Substitutions in a minibinder against bacteriohemerythrin

The target was bacteriohemerythrin from Thermosynechococcus, a member of a family of non-heme di-iron proteins. The site lay on its helices, where an aromatic patch adjoined a row of acidic side chains.

Target sequence, possibly one domain of the protein: MALTYFEWTDELKTGVAMIDAHHRELVEAVNDLAGAINRGEGRGAIQRLLAFLRYYAEWHFEKEESCAHQAQCPLAETNCQAHRQFLTLLQDFQSAYRQSPEDESLPTRLHESLANWLVSHIMKIDKKIGEYLNAQSPASS

Starting minibinder, 63 residues: QSLDELQLRMFRTFRRLLKNGPSERDPVFREMAEIVRESRPKRPLRKRYDALRAFARKHYPNQ

A model of the two together, with the target as the first chain:
């Protein structure tokens, strides 16, 4: 069964333009993974997409955490903890994928975990951080 | 915020190159990944982005 693409919608917007731009690229990367799986692309393509996702997520998380920390957002620590869990998820899947080349279900399970995590994280945490940031000093923009 | 925009452009370029990129075993893949991967690079971000663009022109002239 083909994996469903993750649609970027206004409901995902945090209201912070920089964060929203970062999230849109992340959604596109998750969709690239679904596309590669649906087309039956080889392990190299999947591994390249995982490498991108890890480097991009690390960079994005650092930027988002810095913004939340500088603003003294009450959710700053909760956000950091959620981000660590995501990076652990990626590392665990990368390790399993290297160790079990015959397990064709791993990329599909990773994609499902990433998509579910991303929507939940944005809706539950990032949007609240965005509201907090905008309430404090959006006037500089 | 211009540094964030430059970093985003570098990652956007990296993602685009990966869609038509080399095999994971190709030395070209490792070179590209090294340009992007540095978390504390000795070279300025502009130099790294310029290197990725030069790499893309050399190895993927139609992208």
């Amino acid at each position: 069964m083909a994996l469903t693409y993750f649609e970027w919608t206004d409901e995902l917007k945090t209201g912070v333009a920089m964060i929203d731009a970062h999230h849109r690229e992340l959604v596109e990367a998750v969709n690239d993974l679904a596309g590669a799986i649906n087309r039956g692309e080889g392990r190299g393509a999947i591994q390249r997409l995982l490498a991108f996702l890890r480097y991009y997520a690390e960079w994005h998380f650092e930027k988002e955490e810095s913004c939340a920390h500088q603003a003294q957002c009450p959710l700053a620590e909760t956000n950091c903890q959620a981000h660590r869990q995501f990076l652990t998820l990626l590392q665990d899947f990368q390790s399993a994928y290297r160790q079990s080349p015959e397990d064709e279900s791993l990329p599909t399970r990773l994609h499902e975990s990433l998509a579910n995590w991303l929507v939940s994280h944005i809706m539950k945490i990032d949007k609240k951080i965005g509201e907090y940031l905008n309430a404090q000093s959006p006037a500089s923009s | 915020q211009s540094l964030d925009e430059l970093q985003l452009r570098m990652f956007r370029t990296f993602r685009r190159l990966l869609k038509n990129g080399p095999s994971e075993r190709d030395p070209v893949f490792r070179e590209m990944a090294e340009i992007v991967r540095e978390s504390r690079p000795k070279r300025p971000l502009r130099k790294r982005y310029d290197a990725l663009r030069a790499f893309a022109r050399k190895h993927y002239p139609n992208q």

All structures and binding outcomes described here were computed, and none was measured.

The starting binder met the target mainly through helix 1. Binder Q7, L8, F11, F14 and L18 covered the aromatic patch of target F52, Y56 and W59, while binder R12, R15 and K19 formed salt bridges along target E25, E28 and D32. Binder D4 rested against target M18. From helix 2, binder F29 touched target R48 and binder R37 touched target Y55. Each design was compared with the parent sequence, meaning the best one at that point, and a substitution was carried forward only if it ranked better.

1. F11Q ranked far worse than the parent sequence. Binder F11, in the middle of helix 1, had nestled against target F52, Y56 and W59, and with glutamine there the binder could not be placed with confidence. A flexible, polar amide is a poor match for three aromatic rings, so the substitution probably removed a hydrophobic anchor.

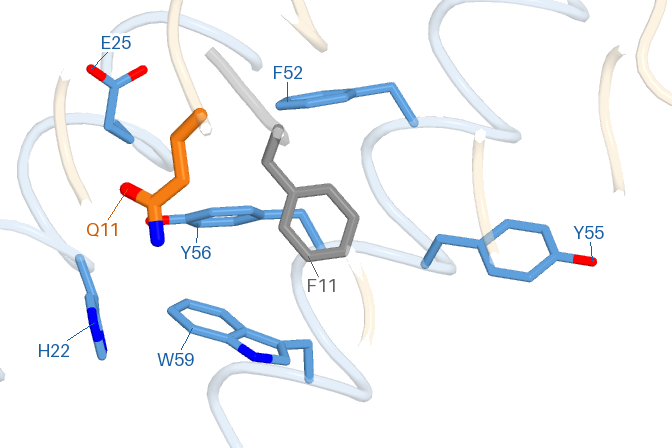
Binder F11Q, with the old side chain in gray, the new one in orange, and target H22, E25, F52, Y55, Y56 and W59 in blue. The close-ups each come from a single predicted structure, whose polar contacts are dashed; a bond that most other predictions lack is treated as absent in the text.

2. R12T left the ranking about where it was. On helix 1, binder R12 had lain against target E25 and formed a salt bridge with it. Threonine kept the packing and offered a hydrogen bond instead, which suggested that a neutral polar partner could serve this carboxylate about as well. The parent sequence kept R12.

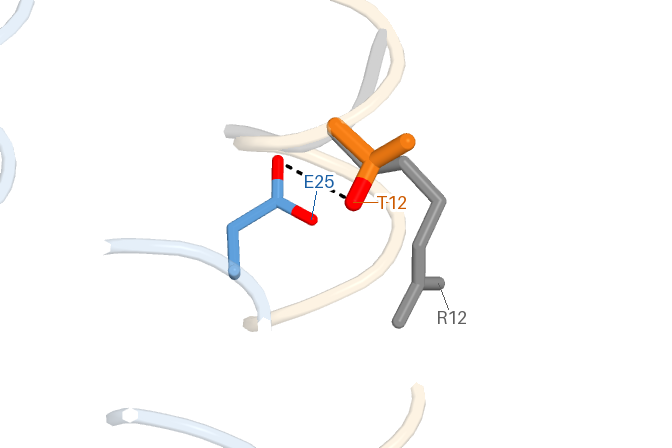
Binder R12T beside target E25.

3. With D4P, the design ranked worse. Proline, near the start of helix 1, still touched target M18 as aspartate had, but binder L8 lost its contact with target W59. Aspartate often stabilizes the first turn of a helix, and removing it may have changed how this end of the binder sat.

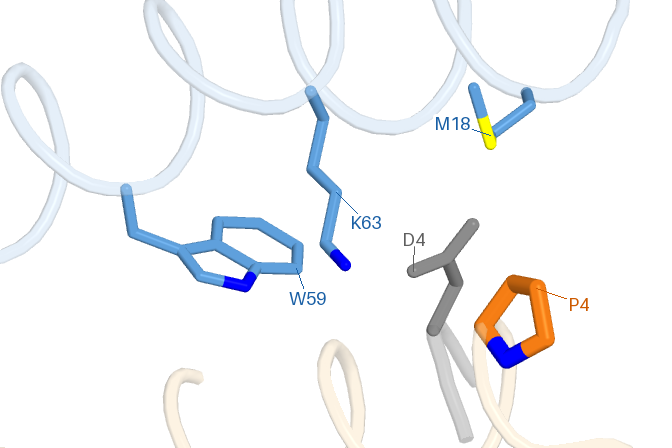
Binder D4P with target M18, W59 and K63.

4. D4V was also expected to hurt. Where binder D4 had leaned on target M18, the valine design gave no reliable placement from which to read contacts. Valine lacks the carboxylate and is a weak helix former, and either could have contributed.

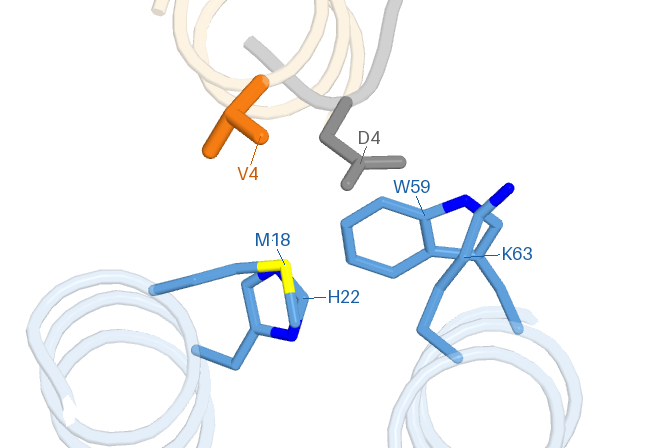
Binder D4V near target M18, H22, W59 and K63.

5. D4L ranked below the parent sequence as well. Leucine preserved the contact with target M18, yet binder L8 came away from target H22, Y56 and W59. Since leucine forms helices readily, poor helix propensity could not account for all three results at this position. The simpler inference was that aspartate's charge or polarity mattered, despite its hydrophobic neighbor on the target. D4 stayed.

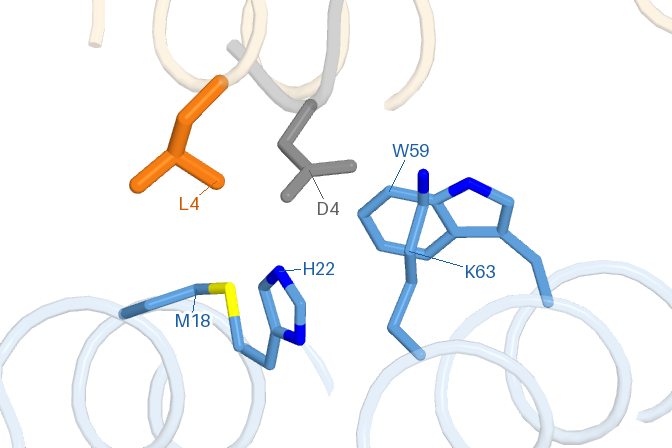
Binder D4L shown with target M18, H22, W59 and K63.

6. F14Y made no clear difference and was not adopted. Tyrosine on helix 1 lay against target F52 just as phenylalanine had, and binder R15 and K19 both picked up packing against target D32. With the ring preserved, the added hydroxyl appeared to be tolerated without bringing a benefit.

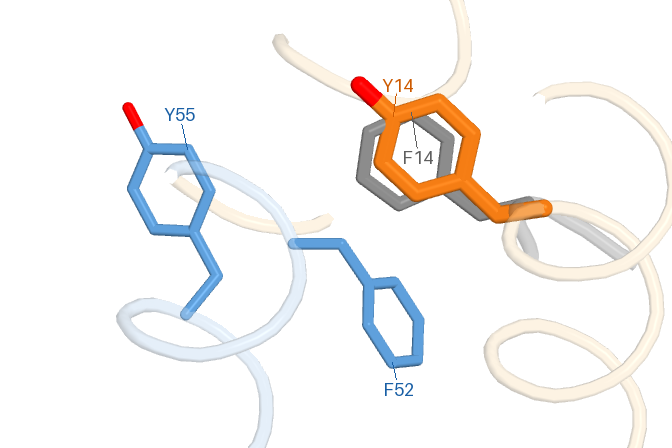
Binder F14Y with target F52 and Y55.

7. Q7E ranked far better. Binder Q7 on helix 1 had simply rested on target W59. Glutamate kept that contact, added a hydrogen bond to the same tryptophan and formed a salt bridge with target K63. A carboxylate can both accept a hydrogen bond from an indole and pair with a lysine, a plausible reason why so small a change in shape mattered. The binder also shifted, bringing in helix 3: binder R48 hydrogen-bonded to target Y55, binder L52 packed against that tyrosine, and binder F55 met target A51. In exchange, binder R15 lost its salt bridge to target E28, and binder R37 left target Y55. The gain may have come from both the local bonds and the new seating. This design became the parent sequence.

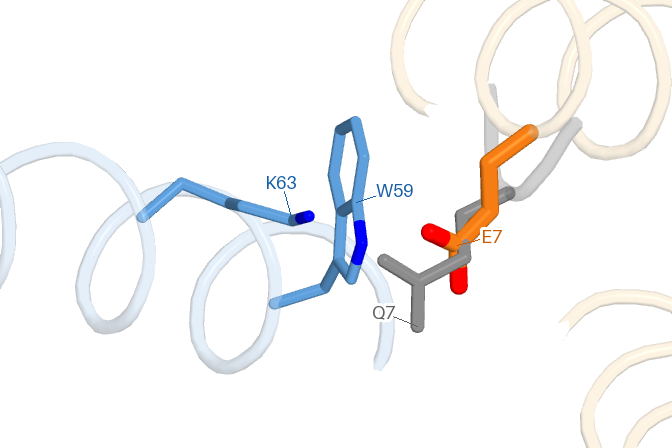
Binder Q7E beside target W59 and K63.

8. P41D, added to the Q7E parent sequence, was expected to hurt badly. Neither residue at this binder loop position had a lasting contact with the target. Elsewhere, binder R48 and L52 let go of target Y55 while binder R37 returned to it, and binder R15 stopped packing against target E28. Binder L18 gained a backbone hydrogen bond to target R48, and binder E38 came close to the like-charged target E62. Losing the rigid proline may have rearranged the helices on either side of the loop, though that was only an inference. P41 was retained.

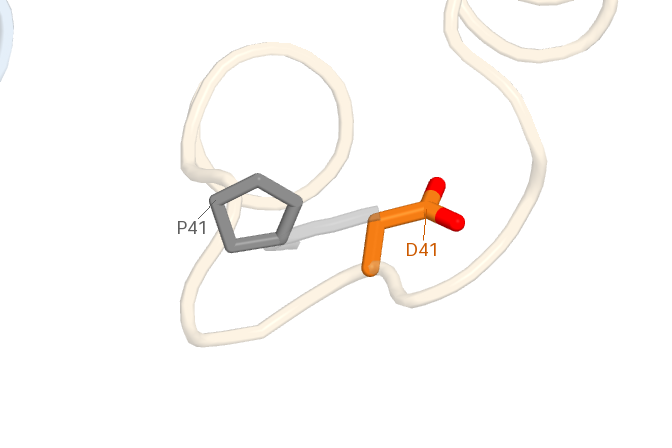
Binder P41D, with the old binder laid onto the new pose and no target residue near enough to draw.

9. P27R ranked better than its parent sequence. Position 27 on binder helix 2 made no persistent contact with the target before or after. Binder R48 gained packing against target Y55, and binder H59 lost its contact with target A51. Arginine might have altered the helix or suited the target's acidic surface from a distance, but the contacts did not establish a cause. The substitution was carried forward, making Q7E+P27R the parent sequence.

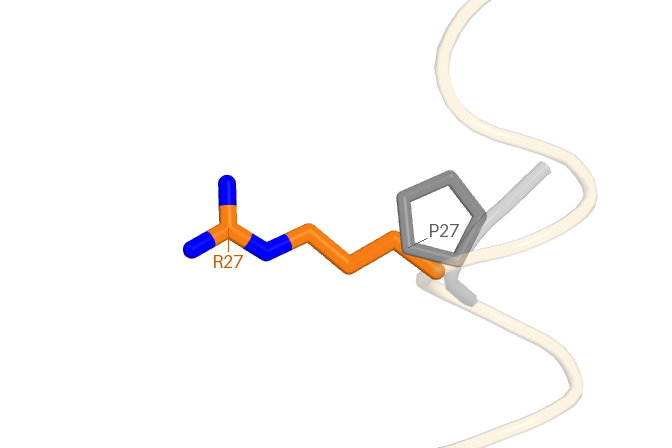
Binder P27R, with no target residue close enough to show.

10. F14I dropped the ranking sharply. Isoleucine still touched target F52. Binder R15 regained its salbridge partner, target E28, and binder L18 reached target R48, while binder R48 lost its packing against target Y55. These changes alone hardly explained so large a fall. As tyrosine had been tolerated here, the likely need was for a broad aromatic face against target F52, which a shorter, branched side chain could not supply. F14 remained.

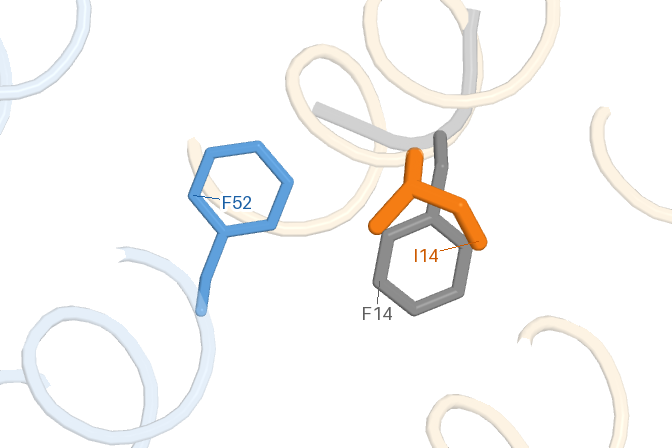
Binder F14I next to target F52.

11. K58Y ranked level with the parent sequence and was set aside. Neither lysine nor tyrosine engaged the target steadily from this spot on binder helix 3, so the new ring had no evident partner. A salt bridge between binder R15 and target E28 reappeared without improving the result.

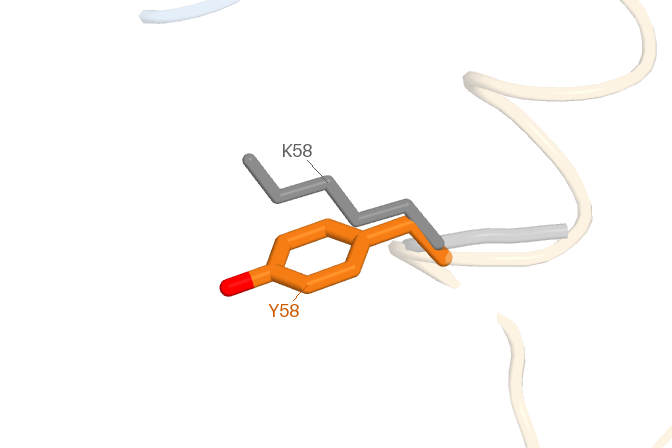
Binder K58Y, with no target residue within drawing range.

12. K47R was expected neither to help nor to hurt. The exchange preserved a positive charge on binder helix 3, at a position without a stable target contact in either form, and the rest of the interface was unaltered. The parent sequence kept K47.

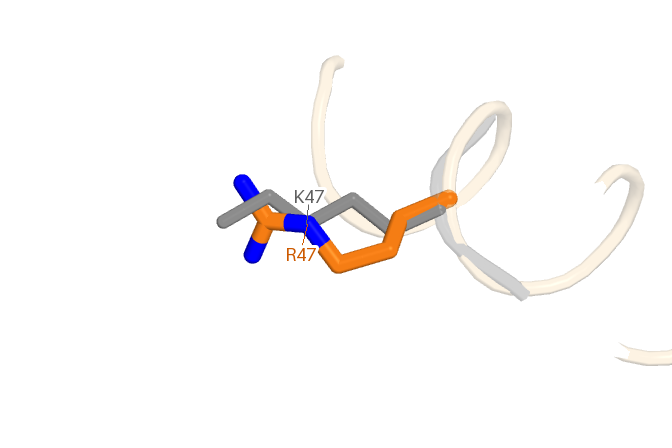
Binder K47R, too far from the target for any of its residues to appear.

13. For R30S, the ranking was essentially unchanged. Binder R30 on helix 2 had no regular partner on the target, and serine found none. Shortening the side chain and removing its charge seemed to matter little here, and the substitution was not kept.

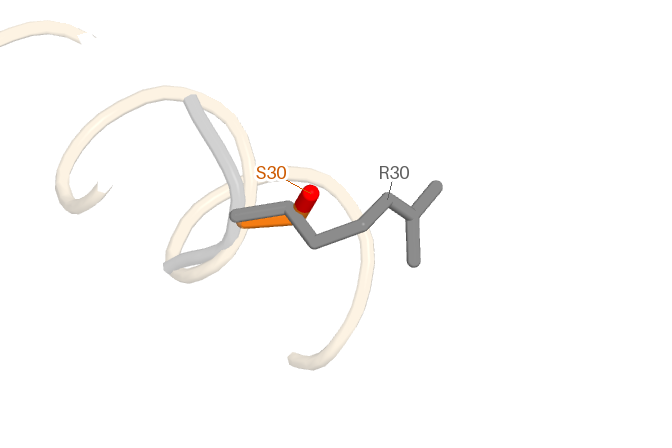
Binder R30S, with no target residue near enough to include.

14. P41D, now made in the Q7E+P27R parent sequence, ranked about the same. The loop residue again had no lasting target contact, but this time no contacts changed elsewhere. The two P41D designs differed only by P27R, so the earlier penalty may have depended on sequence context or on variability in the predicted pose. Proline stayed in place.

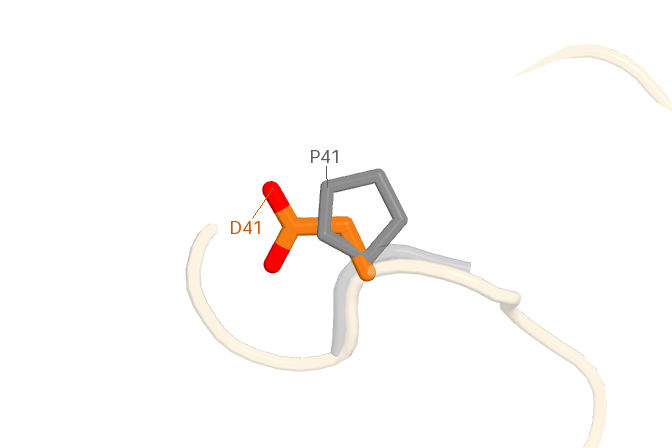
Binder P41D, with no target residue close enough to be drawn.

15. The F11I design ranked worse and was discarded. In this parent sequence, binder F11 touched target F52, Y55, Y56 and W59, and isoleucine reached all but Y55. Losses spread along helix 1: binder E7 no longer hydrogen-bonded to target W59, binder L8 left target H22, and binder L18 left target L49. Together with the glutamine result, this suggested that hydrophobicity was only part of the requirement, and that the size and flatness of the ring helped seat the helix.

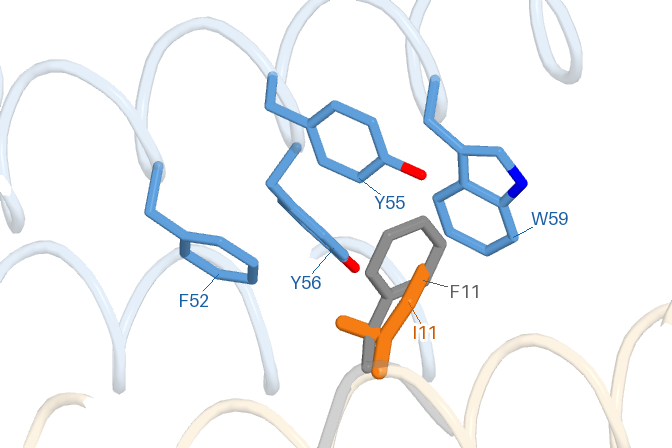
Binder F11I among target F52, Y55, Y56 and W59.

16. L18I had no appreciable effect on the ranking. Both isomers, late in binder helix 1, packed against target L49 and F52, and binder R15 gained a contact with target A29. This edge of the hydrophobic patch apparently accepted either branching pattern. L18 was kept.

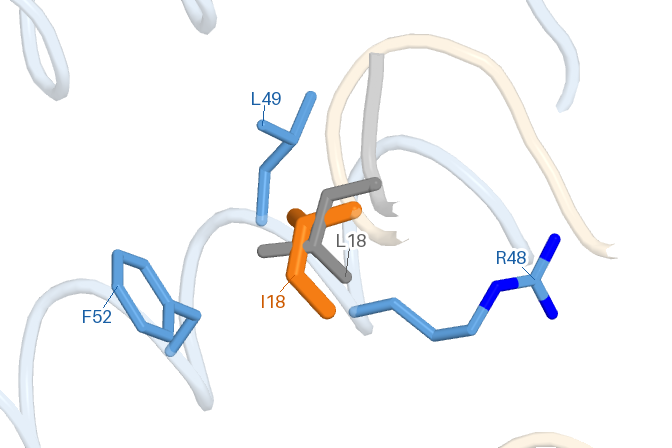
Binder L18I with target R48, L49 and F52.

17. R12Q ranked on a par with the parent sequence and was not carried forward. Glutamine stayed against target E25 and replaced the salt bridge with a hydrogen bond, while binder R48 lost its packing against target Y55. As with threonine, a neutral hydrogen-bond donor seemed sufficient at binder position 12.

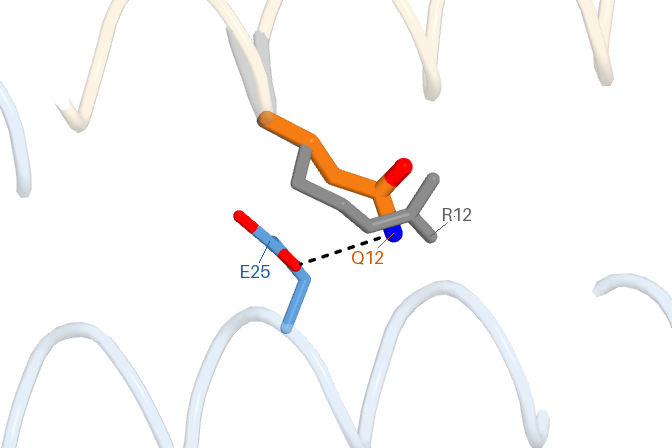
Binder R12Q next to target E25.

The best design overall was Q7E+P27R. It ranked far better than the starting binder, and its interface was predicted with confidence.

Final sequence: QSLDELELRMFRTFRRLLKNGPSERDRVFREMAEIVRESRPKRPLRKRYDALRAFARKHYPNQ

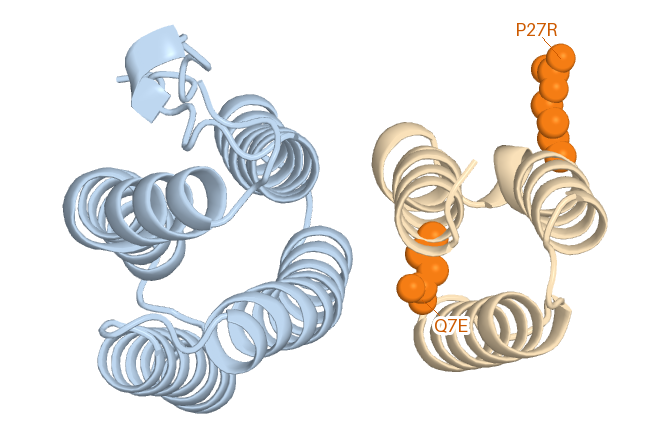
The whole final complex, with the target in pale blue, the binder in pale orange, and the substituted binder side chains E7 and R27 as orange spheres.

Against this target, the predictions favored a helix presenting aromatic rings to the aromatic patch, with polar partners around it. Binder position 11 did best with phenylalanine, set against target F52, Y55, Y56 and W59. Binder position 14 accepted phenylalanine or tyrosine against target F52, and position 18 accepted leucine or isoleucine. The largest predicted gain came from glutamate at binder position 7, paired with target W59 and K63. Aspartate was preferred at binder position 4, where in the final model it touched target M18 and hydrogen-bonded to target H22. At binder position 12, arginine, threonine and glutamine all served target E25.

Other contacts in the final model were never tested by substitution. Binder L8 packed among target A21, H22, E25, Y56 and W59, binder R15 formed salt bridges with target E25 and D32, and binder K19 lay against target D32. Binder R48 and L52 held target Y55, binder F55 covered target A51 and F52, and binder H59 and Y60 met target R48.

Away from the interface, the predictions favored arginine over proline at binder position 27 for unclear reasons, and were indifferent to the substitutions tried at 30, 47 and 58. They argued against removing the ring at binder position 11 or 14 and against nonpolar replacements for binder D4, and they gave no reason to put aspartate at binder position 41, which was neutral in one background and strongly unfavorable in another.